Scientist: The target is a TonB-dependent receptor from Cytophagales, possibly just one domain of it: MKKQFLFTLFFAFFFAAMSQIQAQSRTVSGTVKDYEGKALQGITVQIKGTTMGAGTNANGGFKMKAGIGVLLVFSKKGFITEEVAIGNKTQIDVTMYPDTRKGKRKRKKAMKKKK
The starting binder is an antibody Fv with heavy chain HC and light chain LC, each numbered sequentially from its first residue: VH: EVQLQQSGPELVQPGASVKISCKTSGYDFELYFTHWVKQSHGKSLEWIGGIFPVSDKISYKQSFKDKATLTVDKSSSTAYMELNSLTSEDSAVYYCATAGFDYWGQGTLVTVSA VL: DILLTQSPAILSVSPGERVSFSCRASQSVGKGLHWFQQRINGSPRLLIEYASSSASGIPSRFSGSGSGTDFTLTINSVESEDIADYYCQQFSKEPQTFGSGTKLEIK

Predicted starting complex, target first:
Amino acid sequence: MKKQFLFTLFFAFFFAAMSQIQAQSRTVSGTVKDYEGKALQGITVQIKGTTMGAGTNANGGFKMKAGIGVLLVFSKKGFITEEVAIGNKTQIDVTMYPDTRKGKRKRKKAMKKKK
Amino acid sequence: EVQLQQSGPELVQPGASVKISCKTSGYDFELYFTHWVKQSHGKSLEWIGGIFPVSDKISYKQSFKDKATLTVDKSSSTAYMELNSLTSEDSAVYYCATAGFDYWGQGTLVTVSA
Amino acid sequence: DILLTQSPAILSVSPGERVSFSCRASQSVGKGLHWFQQRINGSPRLLIEYASSSASGIPSRFSGSGSGTDFTLTINSVESEDIADYYCQQFSKEPQTFGSGTKLEIK
């Protein structure tokens, strides 16, 4: 028990140090476009579970600090909100769809093709 | 290099207004929130609000809605906070900070004296 | 508003000792918590972001852990330059709130 506990504490400390390296914030960037390839300005990109985020510029580009494995929430009025699990990626490109009948249909077709 | 340079200290009379500036450089100011934080002497930090230039979104803590007015000048990458109807309770150091709170201005001391 | 309770109010330790700062949230903030150092007459300095990630340029002796409501900042081996006030901040829900702080004194 005590030797196992000491090894568990050692592994926990080692895993905490490794987790700190993996969880270390780094720059994540990318572009946001509509389904016609038009750059989307003014999209809010937010880390899920936080109030931290950035906006997209005129070229649809965004840049922000984020940890490994977070979910990014892409939102703007008139568009279907998109959640993207980023894993260890640092470049994230997103297609967004208008919150309209046509946009929903296009999004549904796109999601099927990814499978 | 990211920098937030705040305007200098203010000594003002009760009832007056003050406008604090926060000039930013080294990053794309329009794409990020700028936060404002109050620190009274010997007390903790208190979030006042923030402004998001790309969408013109402004958020205030409820207690500051009638006290503070946040604005930006996108062409100069400068954020502003105006404090109105000043009382001794408004005497504090005021900070601006980047969206991630990883960069802070040097602080602006506001002293309200009778 | 989410209340952050920091304890103890004052930590007094000798150089080289390990020290831990506690921050407890009144409701879950996930990993939406920062730790700051503030030296006398200085601006807040971000130490730990997202509960456990070291900010840029922060010495490795600083580490953070926790999620949800219970968070810990640890200095593995305290140095004299670490004399400061330490604050936690949650950014999971508006308004962002700060803890009352813990003052670190070096014997």
């Amino acid at each position: 028990m005590k030797k196992q506990f000491l090894f568990t504490l050692f592994f926990a400390f080692f895993f905490a140090a490794m987790s700190q390296i993996q969880a270390q914030s780094r720059t994540v960037s990318g572009t946001v476009k509509d389904y016609e390839g038009k750059a989307l300005q003014g999209i809010t990109v937010q880390i899920k579970g936080t109030t931290m985020g950035a906006g997209t510029n005129a070229n649809g580009g965004f840049k922000m600090k984020a940890g490994i494995g977070v979910l990014l929430v892409f939102s703007k009025k008139g568009f279907i909100t998109e959640e993207v699990a980023i894993g260890n990626k640092t470049q994230i490109d997103v297609t967004m769809y208008p919150d309209t009948r046509k946009g929903k249909r296009k999004r549904k077709k796109a999601m099927k093709k990814k499978k | 290099e990211v920098q937030l340079q705040q305007s200098g200290p203010e000594l003002v009379q009760p009832g007056a207004s003050v406008k604090i500036s926060c000039k930013t450089s080294g990053y794309d100011f329009e794409l990020y929130f700028t936060h404002w934080v109050k620190q009274s002497h010997g007390k903790s930090l208190e979030w006042i609000g923030g402004i998001f230039p790309v969408s013109d979104k402004i958020s205030y803590k409820q207690s500051f809605k009638d006290k503070a007015t946040l604005t930006v000048d996108k062409s100069s990458s400068t954020a502003y906070m105006e404090l109105n109807s000043l009382t001794s309770e408004d005497s504090a150091v005021y900070y601006c900070a980047t969206a991630g709170f990883d960069y802070w201005g040097q602080g602006t001391l506001v002293t309200v004296s009778a | 508003d989410i209340l952050l309770t920091q304890s103890p109010a004052i930590l007094s330790v000798s150089p080289g000792e390990r020290v831990s700062f506690s921050c407890r949230a009144s409701q879950s903030v996930g990993k939406g918590l920062h730790w700051f150092q503030q030296r006398i007459n200085g601006s807040p300095r971000l130490l730990i972001e997202y509960a456990s990630s070291s900010a840029s340029g922060i010495p490795s002796r600083f580490s953070g852990s926790g999620s949800g409501t219970d968070f810990t900042l640890t200095i593995n081996s305290v140095e004299s330059e670490d004399i400061a006030d330490y604050y936690c901040q949650q950014f999971s829900k508006e308004p962002q709130t700060f803890g009352s702080g813990t003052k670190l004194e070096i014997k």
Every structure and every outcome we discuss here is a model's prediction, not a laboratory measurement.

Scientist: Round one is HC F52Y, in CDR-H2. Does it render the binder less effective at binding the target?

Colleague: Yes, far less effective, by prediction. In the template, F52 lies against target A54 and G55, a small, nonpolar patch. With Y52 the model no longer settles on a trustworthy placement for this residue. The mutation only adds a hydroxyl, so perhaps that polar group is unwelcome there. The template stays as it is.

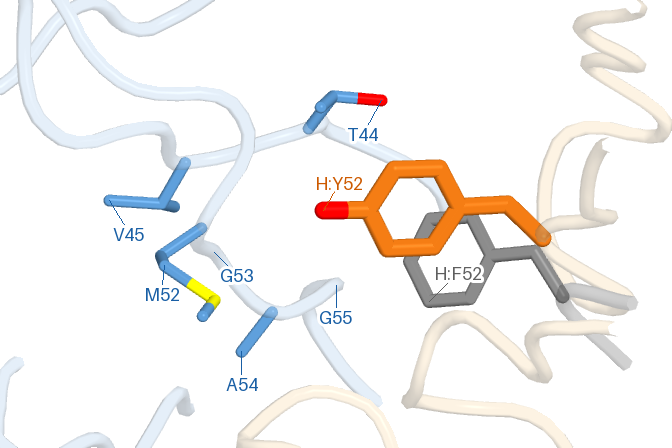
HC F52Y in close-up, with the old side chain in gray, the new one in orange and target residues including G53, A54 and G55 in blue. Dashes in these pictures mark polar contacts in a single prediction; a bond that most other predictions lack is treated as absent in the text.

Scientist: Round two pairs HC F33W, in CDR-H1, with LC Q96P, in CDR-L3. Can I order the pair without worrying about losing binding?

Colleague: Yes, binding is predicted to improve, and the double mutant becomes the template. F33 has no lasting contact with the target, whereas W33 packs against T51 and G53 and its side chain hydrogen-bonds to the backbone of T51. LC Q96 gives up a hydrogen bond to T51, and P96 only grazes that residue. The whole pose also shifts. The larger aromatic ring probably helps, but the two mutations came together, so neither can claim the gain.

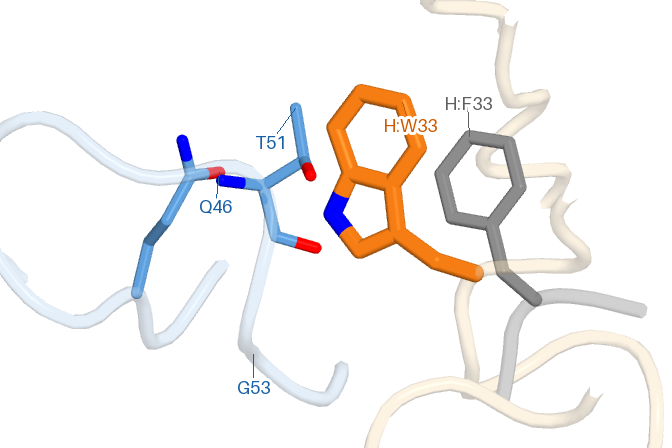
HC F33W in close-up, with target residues Q46, T51 and G53.

Scientist: Next is HC L31I, in CDR-H1. How does it affect the thermodynamic favourability of binding?

Colleague: It goes down, according to the model. Yet the contacts at the site look the same: L31 and I31 both pair backbone to backbone with target G55 and pack on G55 and N57. The differences are farther off, where HC V54 loses its packing on G55 and LC Y50 loses G67, while LC S53 gains a hydrogen bond to the backbone of A23. Isoleucine's branch sits closer to the backbone, which may suit this spot less well, but the contacts don't settle it. The template keeps L31.

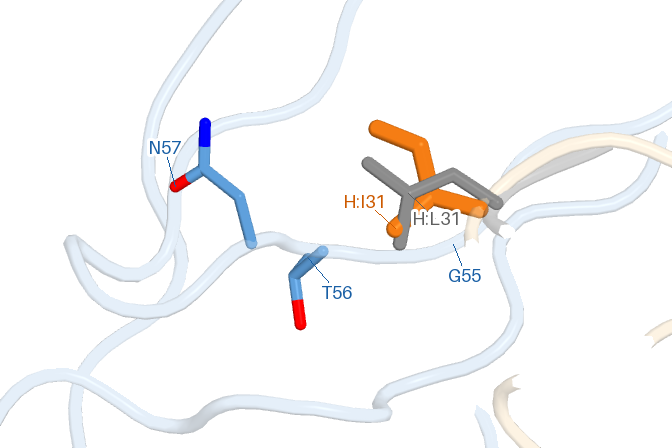
HC L31I in close-up, with target residues G55, T56 and N57.

Scientist: Same position, HC L31N. Does that reduce the binder's affinity for the target?

Colleague: Yes, predicted affinity drops sharply. The template's L31 has the backbone pairing with G55 and the packing on G55 and N57, but N31 has no placement the model trusts. Asparagine is polar where leucine is greasy, so losing that hydrophobic side chain is a likely reason. The template is unchanged.

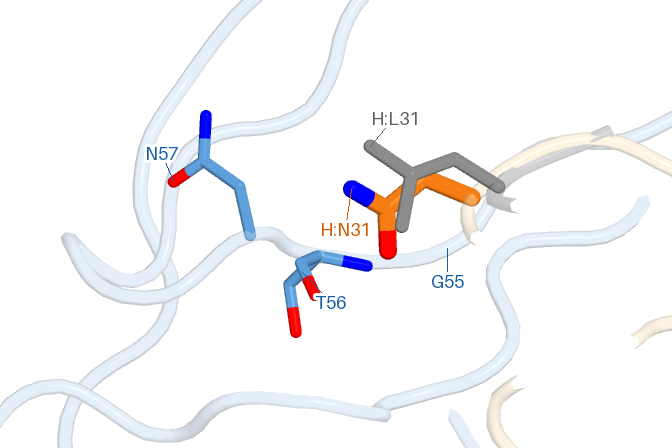
HC L31N in close-up, with target residues G55, T56 and N57.

Scientist: Over to the light chain: LC S54L, in CDR-L2. Does the binder bind the target better with it?

Colleague: No, about the same, the model says. S54 works through its backbone, which pairs with the backbone of target A23 and also hydrogen-bonds to S25. L54 keeps the A23 pairing and loses the S25 bond. Since the side chain isn't making these bonds, swapping it may matter little. The mutation isn't carried forward.

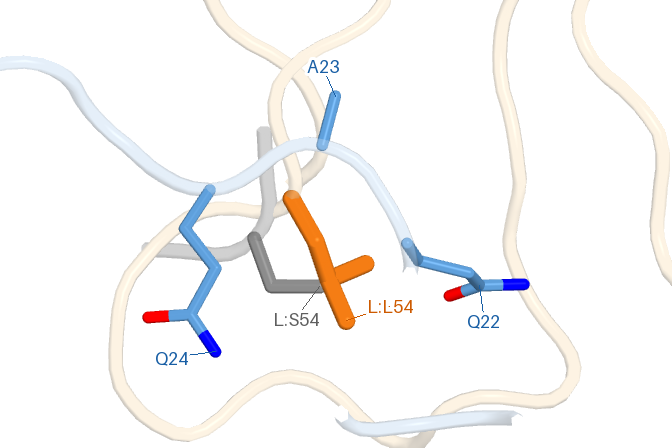
LC S54L in close-up, with target residues Q22, A23 and Q24.

Scientist: Now HC Y32W, in CDR-H1, together with HC S59A, in CDR-H2. Does the pair render the binder less effective?

Colleague: Yes, much less effective in the prediction. Y32 packs on target A54 and K63, and its side chain hydrogen-bonds to the backbone of K63. S59 merely brushes T51. After the change, neither position has a reliable placement. Tryptophan is bulkier and has no hydroxyl, so it may not replace what tyrosine does, though the pair doesn't separate the two effects. The template keeps Y32 and S59.

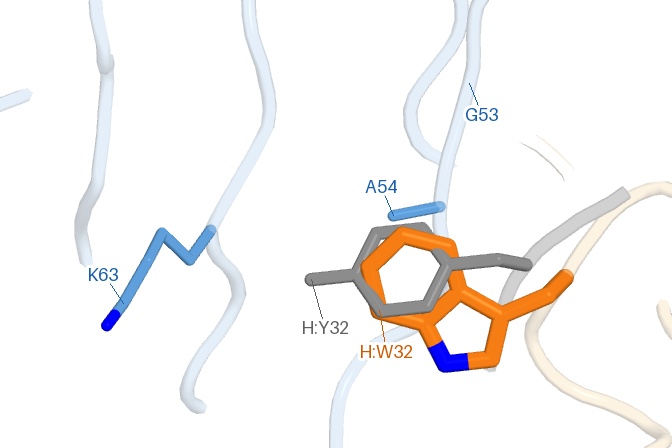
HC Y32W in close-up, with target residues G53, A54 and K63.

Scientist: HC F101Y, in CDR-H3. Can I order it without worrying about losing binding?

Colleague: Yes, binding should improve, by the model's estimate, and Y101 joins the template. The direct change is small: F101 has no steady contact, and Y101 just grazes target T51. More happens nearby, where HC W33 now also packs on M52 and the side chain of HC H35 hydrogen-bonds to the backbone of T51. The benefit may therefore be indirect, through better-placed neighbours.

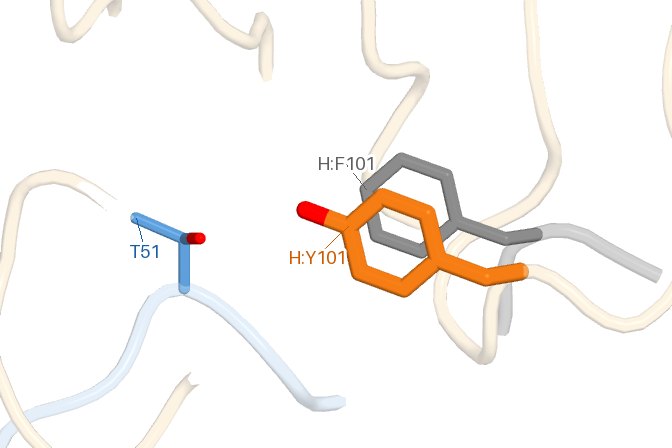
HC F101Y in close-up, with target residue T51.

Scientist: LC S92G, in CDR-L3. What happens to the favourability of binding?

Colleague: It is unaffected, as far as the model can tell. In the current template S92 only skims target G49 and T50, and G92 still skims G49. A side chain that contributes so little can probably be trimmed away cheaply. S92 stays in the template.

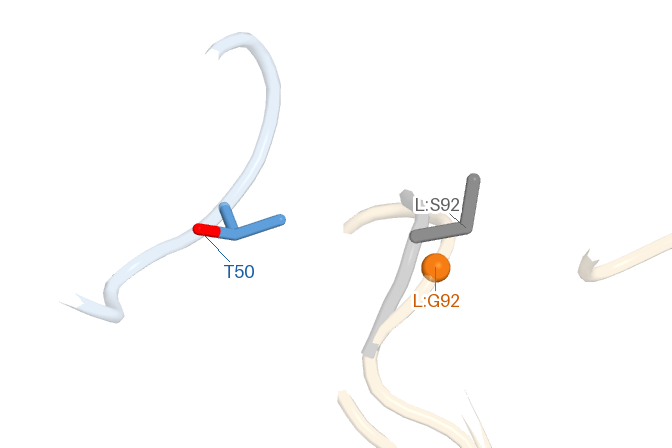
LC S92G in close-up, with target residue T50.

Scientist: Two heavy-chain mutations next, HC Y32R and HC F52I. Do they reduce the binder's affinity?

Colleague: Yes, affinity seems to decrease in the prediction. Y32 packs on A54 and bonds through its side chain to the backbone of K63, while R32 holds nothing steadily. F52 packs on T44, G53 and A54, and I52 keeps only T44 and A54. New hydrogen bonds from HC S55 to T44 and from HC K57 to Q46 don't rescue it, and W33 loses M52 while H35 loses its bond to T51. A positive arginine near the target's positive K63 is a plausible problem, but the blame can't be divided. The template stands.

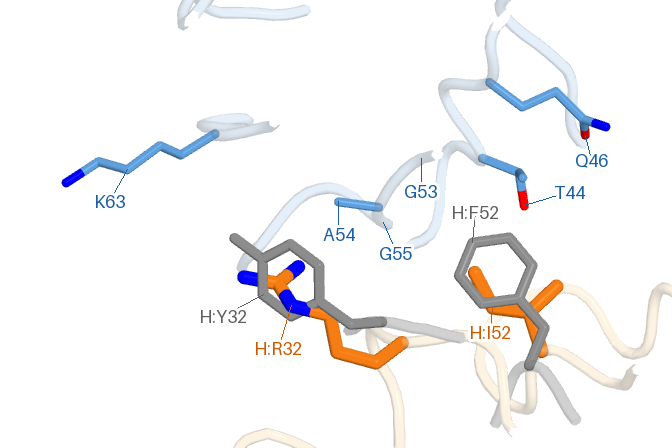
HC F52I and HC Y32R in close-up, with target residues including T44, G53, A54 and K63.

Scientist: HC S59R, in CDR-H2, with LC S56T, in CDR-L2. Does the binder bind better with both?

Colleague: No, about the same, by prediction. S59 just touches target T51, and the longer R59 packs on it properly. LC S56 lightly touches K65, and T56 loses even that. The extra contact from arginine's length doesn't translate into a predicted gain, and the contacts don't say why. Neither mutation is kept.

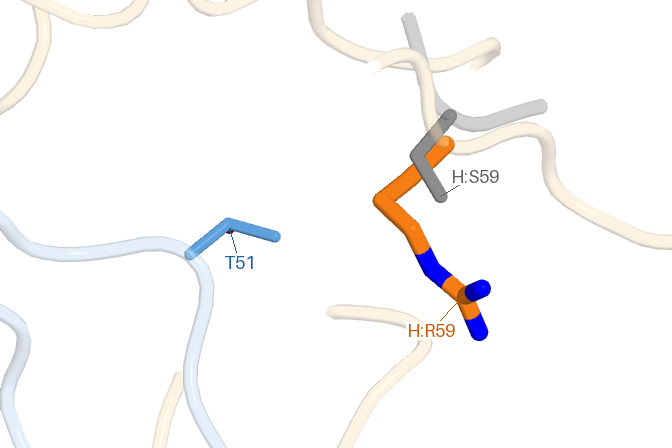
HC S59R in close-up, with target residue T51.

Scientist: LC Y50T, in CDR-L2, and LC K93N, in CDR-L3. Is the binder less effective with these?

Colleague: Yes, less effective, the model expects. Y50 packs on target I47, A66 and G67, and T50 holds none of them. K93 and N93 both only brush G49. Across the interface, HC W33 loses M52 and HC H35 loses its contacts with T51. Threonine is much smaller and has no aromatic ring, so the loss at 50 is the likelier cause, although the two weren't tested apart. The template keeps Y50 and K93.

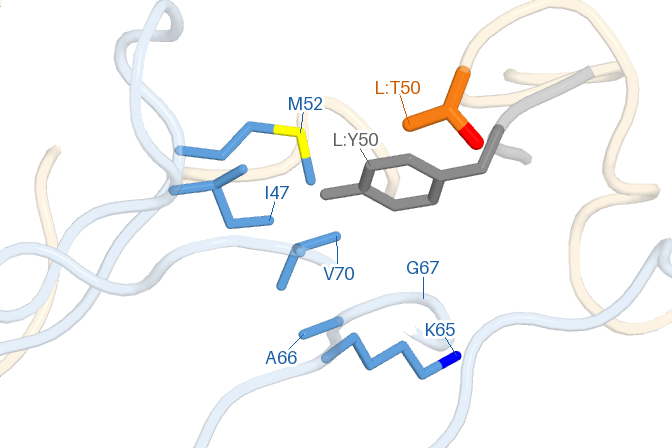
LC Y50T in close-up, with target residues including I47, A66 and G67.

Scientist: LC S52T, also in CDR-L2. Can I order that one safely?

Colleague: Yes, binding is predicted to hold steady. S52 and T52 both make only slight contact with target A23. Nearby, the S54 backbone loses its pairings with A23 and S25, while the side chain of S53 gains a hydrogen bond to the backbone of S25. Serine and threonine are close in character, which fits so small an effect. The template isn't changed.

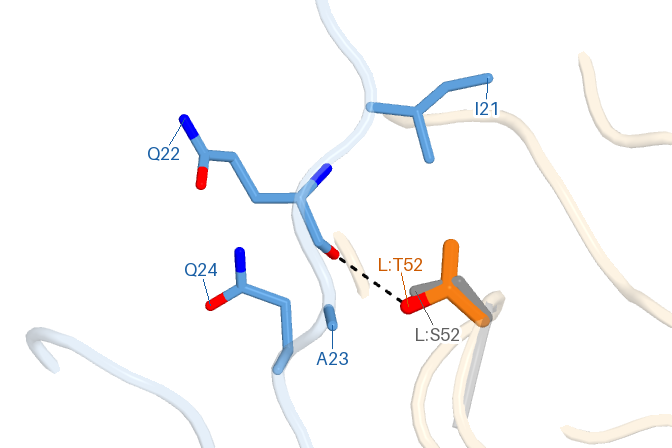
LC S52T in close-up, the old binder laid onto the new pose, with target residues including Q22, A23 and Q24.

Scientist: Back to HC position 31 with L31Y, alongside LC F91Y in CDR-L3. How does the pair affect the favourability of binding?

Colleague: It goes down, and by a lot, in the model. That isn't obvious locally. Y31 keeps the backbone pairing with G55 and packs on T56 and N57 instead of G55 and N57. LC F91 packs on M52 alone, whereas Y91 packs on T50 and M52 and adds backbone hydrogen bonds to T51. But the pose shifts, and HC W33 loses its packing on T51 and M52, as H35 does its bond to T51. The bulkier Y31 may force that shift, though the pair can't prove it. The template survives intact.

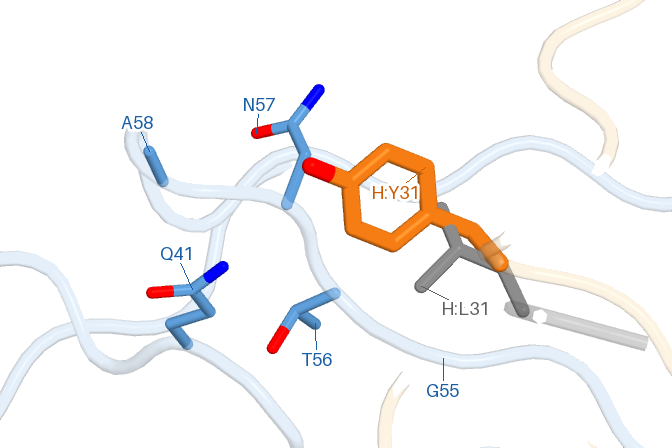
HC L31Y in close-up, with target residues including G55, T56 and N57.

Scientist: LC S56R, in CDR-L2, with LC F91L, in CDR-L3. Do they reduce affinity?

Colleague: No, predicted affinity seems steady. S56 lightly touches K65, and R56 lightly touches S25 instead. F91 packs on M52, while L91 only skims T50 and M52. HC L31 picks up packing on T56. Leucine is still hydrophobic, which may be enough at 91. Neither mutation is adopted.

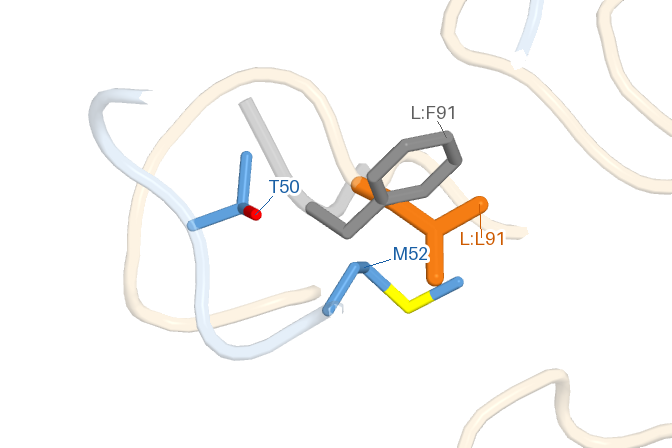
LC F91L in close-up, with target residues T50 and M52.

Scientist: And LC F91L by itself: does the binder bind better?

Colleague: No, about the same again, by prediction. L91 makes the same light contact with T50 and M52 where F91 packs on M52. This time HC Y101 packs on M52, which may make up for the missing ring. The template keeps F91.

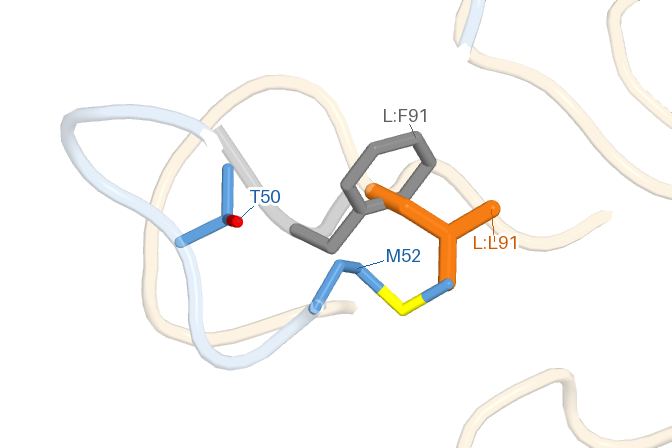
LC F91L, made alone, in close-up with target residues T50 and M52.

Scientist: LC S54P, in CDR-L2. Does proline there make the binder less effective?

Colleague: No, equally effective, the model suggests, despite visible losses. S54 pairs through its backbone with the backbones of A23 and S25, and P54 has no steady contact, as might be expected of proline's constrained backbone. LC E49 also loses its hydrogen bond to S25 and HC H35 its bond to T51, while LC Y50 gains packing on S25. The contacts don't explain why the prediction holds level. S54 stays.

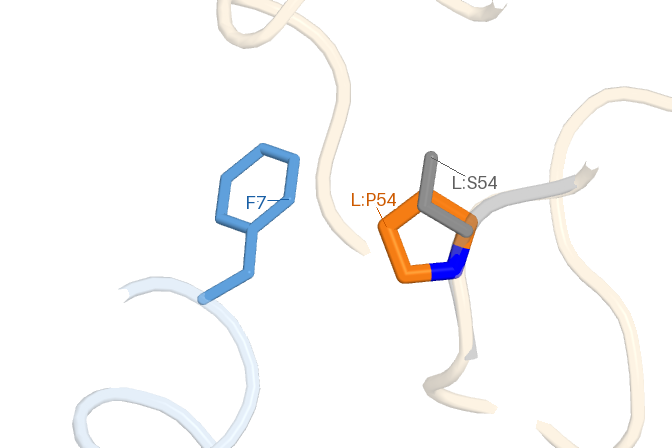
LC S54P in close-up, the old binder laid onto the new pose, with target residue F7.

Scientist: HC A99L, in CDR-H3. Can I order it without worrying about losing binding?

Colleague: Yes, binding should improve, and the predicted gain is large, so L99 enters the template. Its own contacts don't explain that: A99 lightly touches M52 and G53, and L99 holds nothing steadily. Elsewhere HC L31 gains T56 and Y101 gains M52, while LC E49 loses packing on S25. The larger hydrophobic side chain may steady the loop rather than grip the target, but that is a guess.

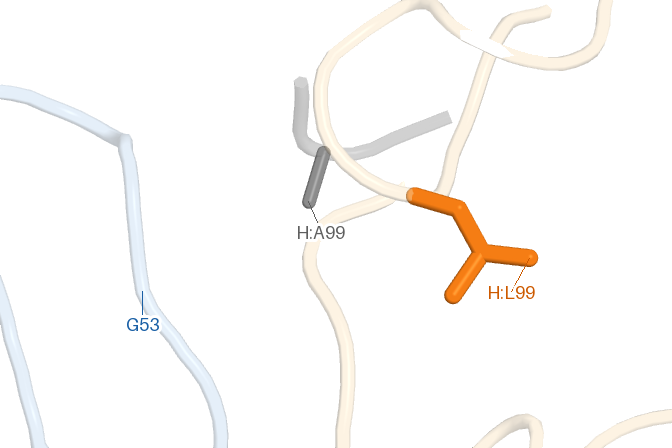
HC A99L in close-up, with target residue G53.

Scientist: So which design finishes best?

Colleague: The template as it now stands, with HC F33W, A99L and F101Y plus LC Q96P. It is predicted to be far better than the start: VH: EVQLQQSGPELVQPGASVKISCKTSGYDFELYWTHWVKQSHGKSLEWIGGIFPVSDKISYKQSFKDKATLTVDKSSSTAYMELNSLTSEDSAVYYCATLGYDYWGQGTLVTVSA VL: DILLTQSPAILSVSPGERVSFSCRASQSVGKGLHWFQQRINGSPRLLIEYASSSASGIPSRFSGSGSGTDFTLTINSVESEDIADYYCQQFSKEPPTFGSGTKLEIK

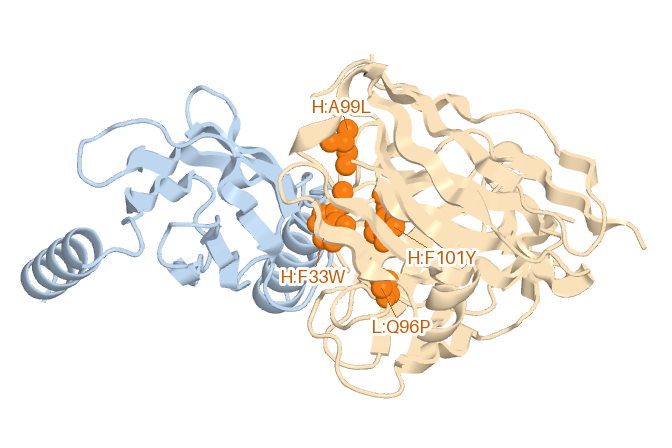
The whole final complex, with the target in pale blue, the binder in pale orange and the side chains that differ from the start as orange spheres.

Scientist: What does this target want from a binder, then?

Colleague: The predictions favor a hydrophobic and aromatic heavy-chain surface over the stretch from T51 to N57. HC 31 wants leucine: isoleucine and asparagine both fare worse, and so does tyrosine in a pair. HC 52 wants phenylalanine, since tyrosine alone is heavily penalized and isoleucine loses in a pair. HC 32 looks best as tyrosine, though tryptophan and arginine were only tried with partners. W33 reaches Q46, T51, M52 and G53, but its credit is shared with LC P96. In CDR-H3, Y101 and especially L99 are favored, perhaps through indirect effects.

On the light chain, Y50 should probably stay aromatic to cover I47, A66 and G67. HC D102 and LC E49 form salt bridges with the target's K65, so acidic side chains make sense there, though no round tests them.

LC 52, 54, 91 and 92 tolerate the changes tried, so they offer room to adjust but no predicted gain so far. What to avoid is a polar swap at HC 31, an added hydroxyl at HC 52 and, more tentatively, a positive charge at HC 32 beside K63. And don't just count contacts: R59 adds one without a predicted benefit, while L99 helps without a steady one of its own.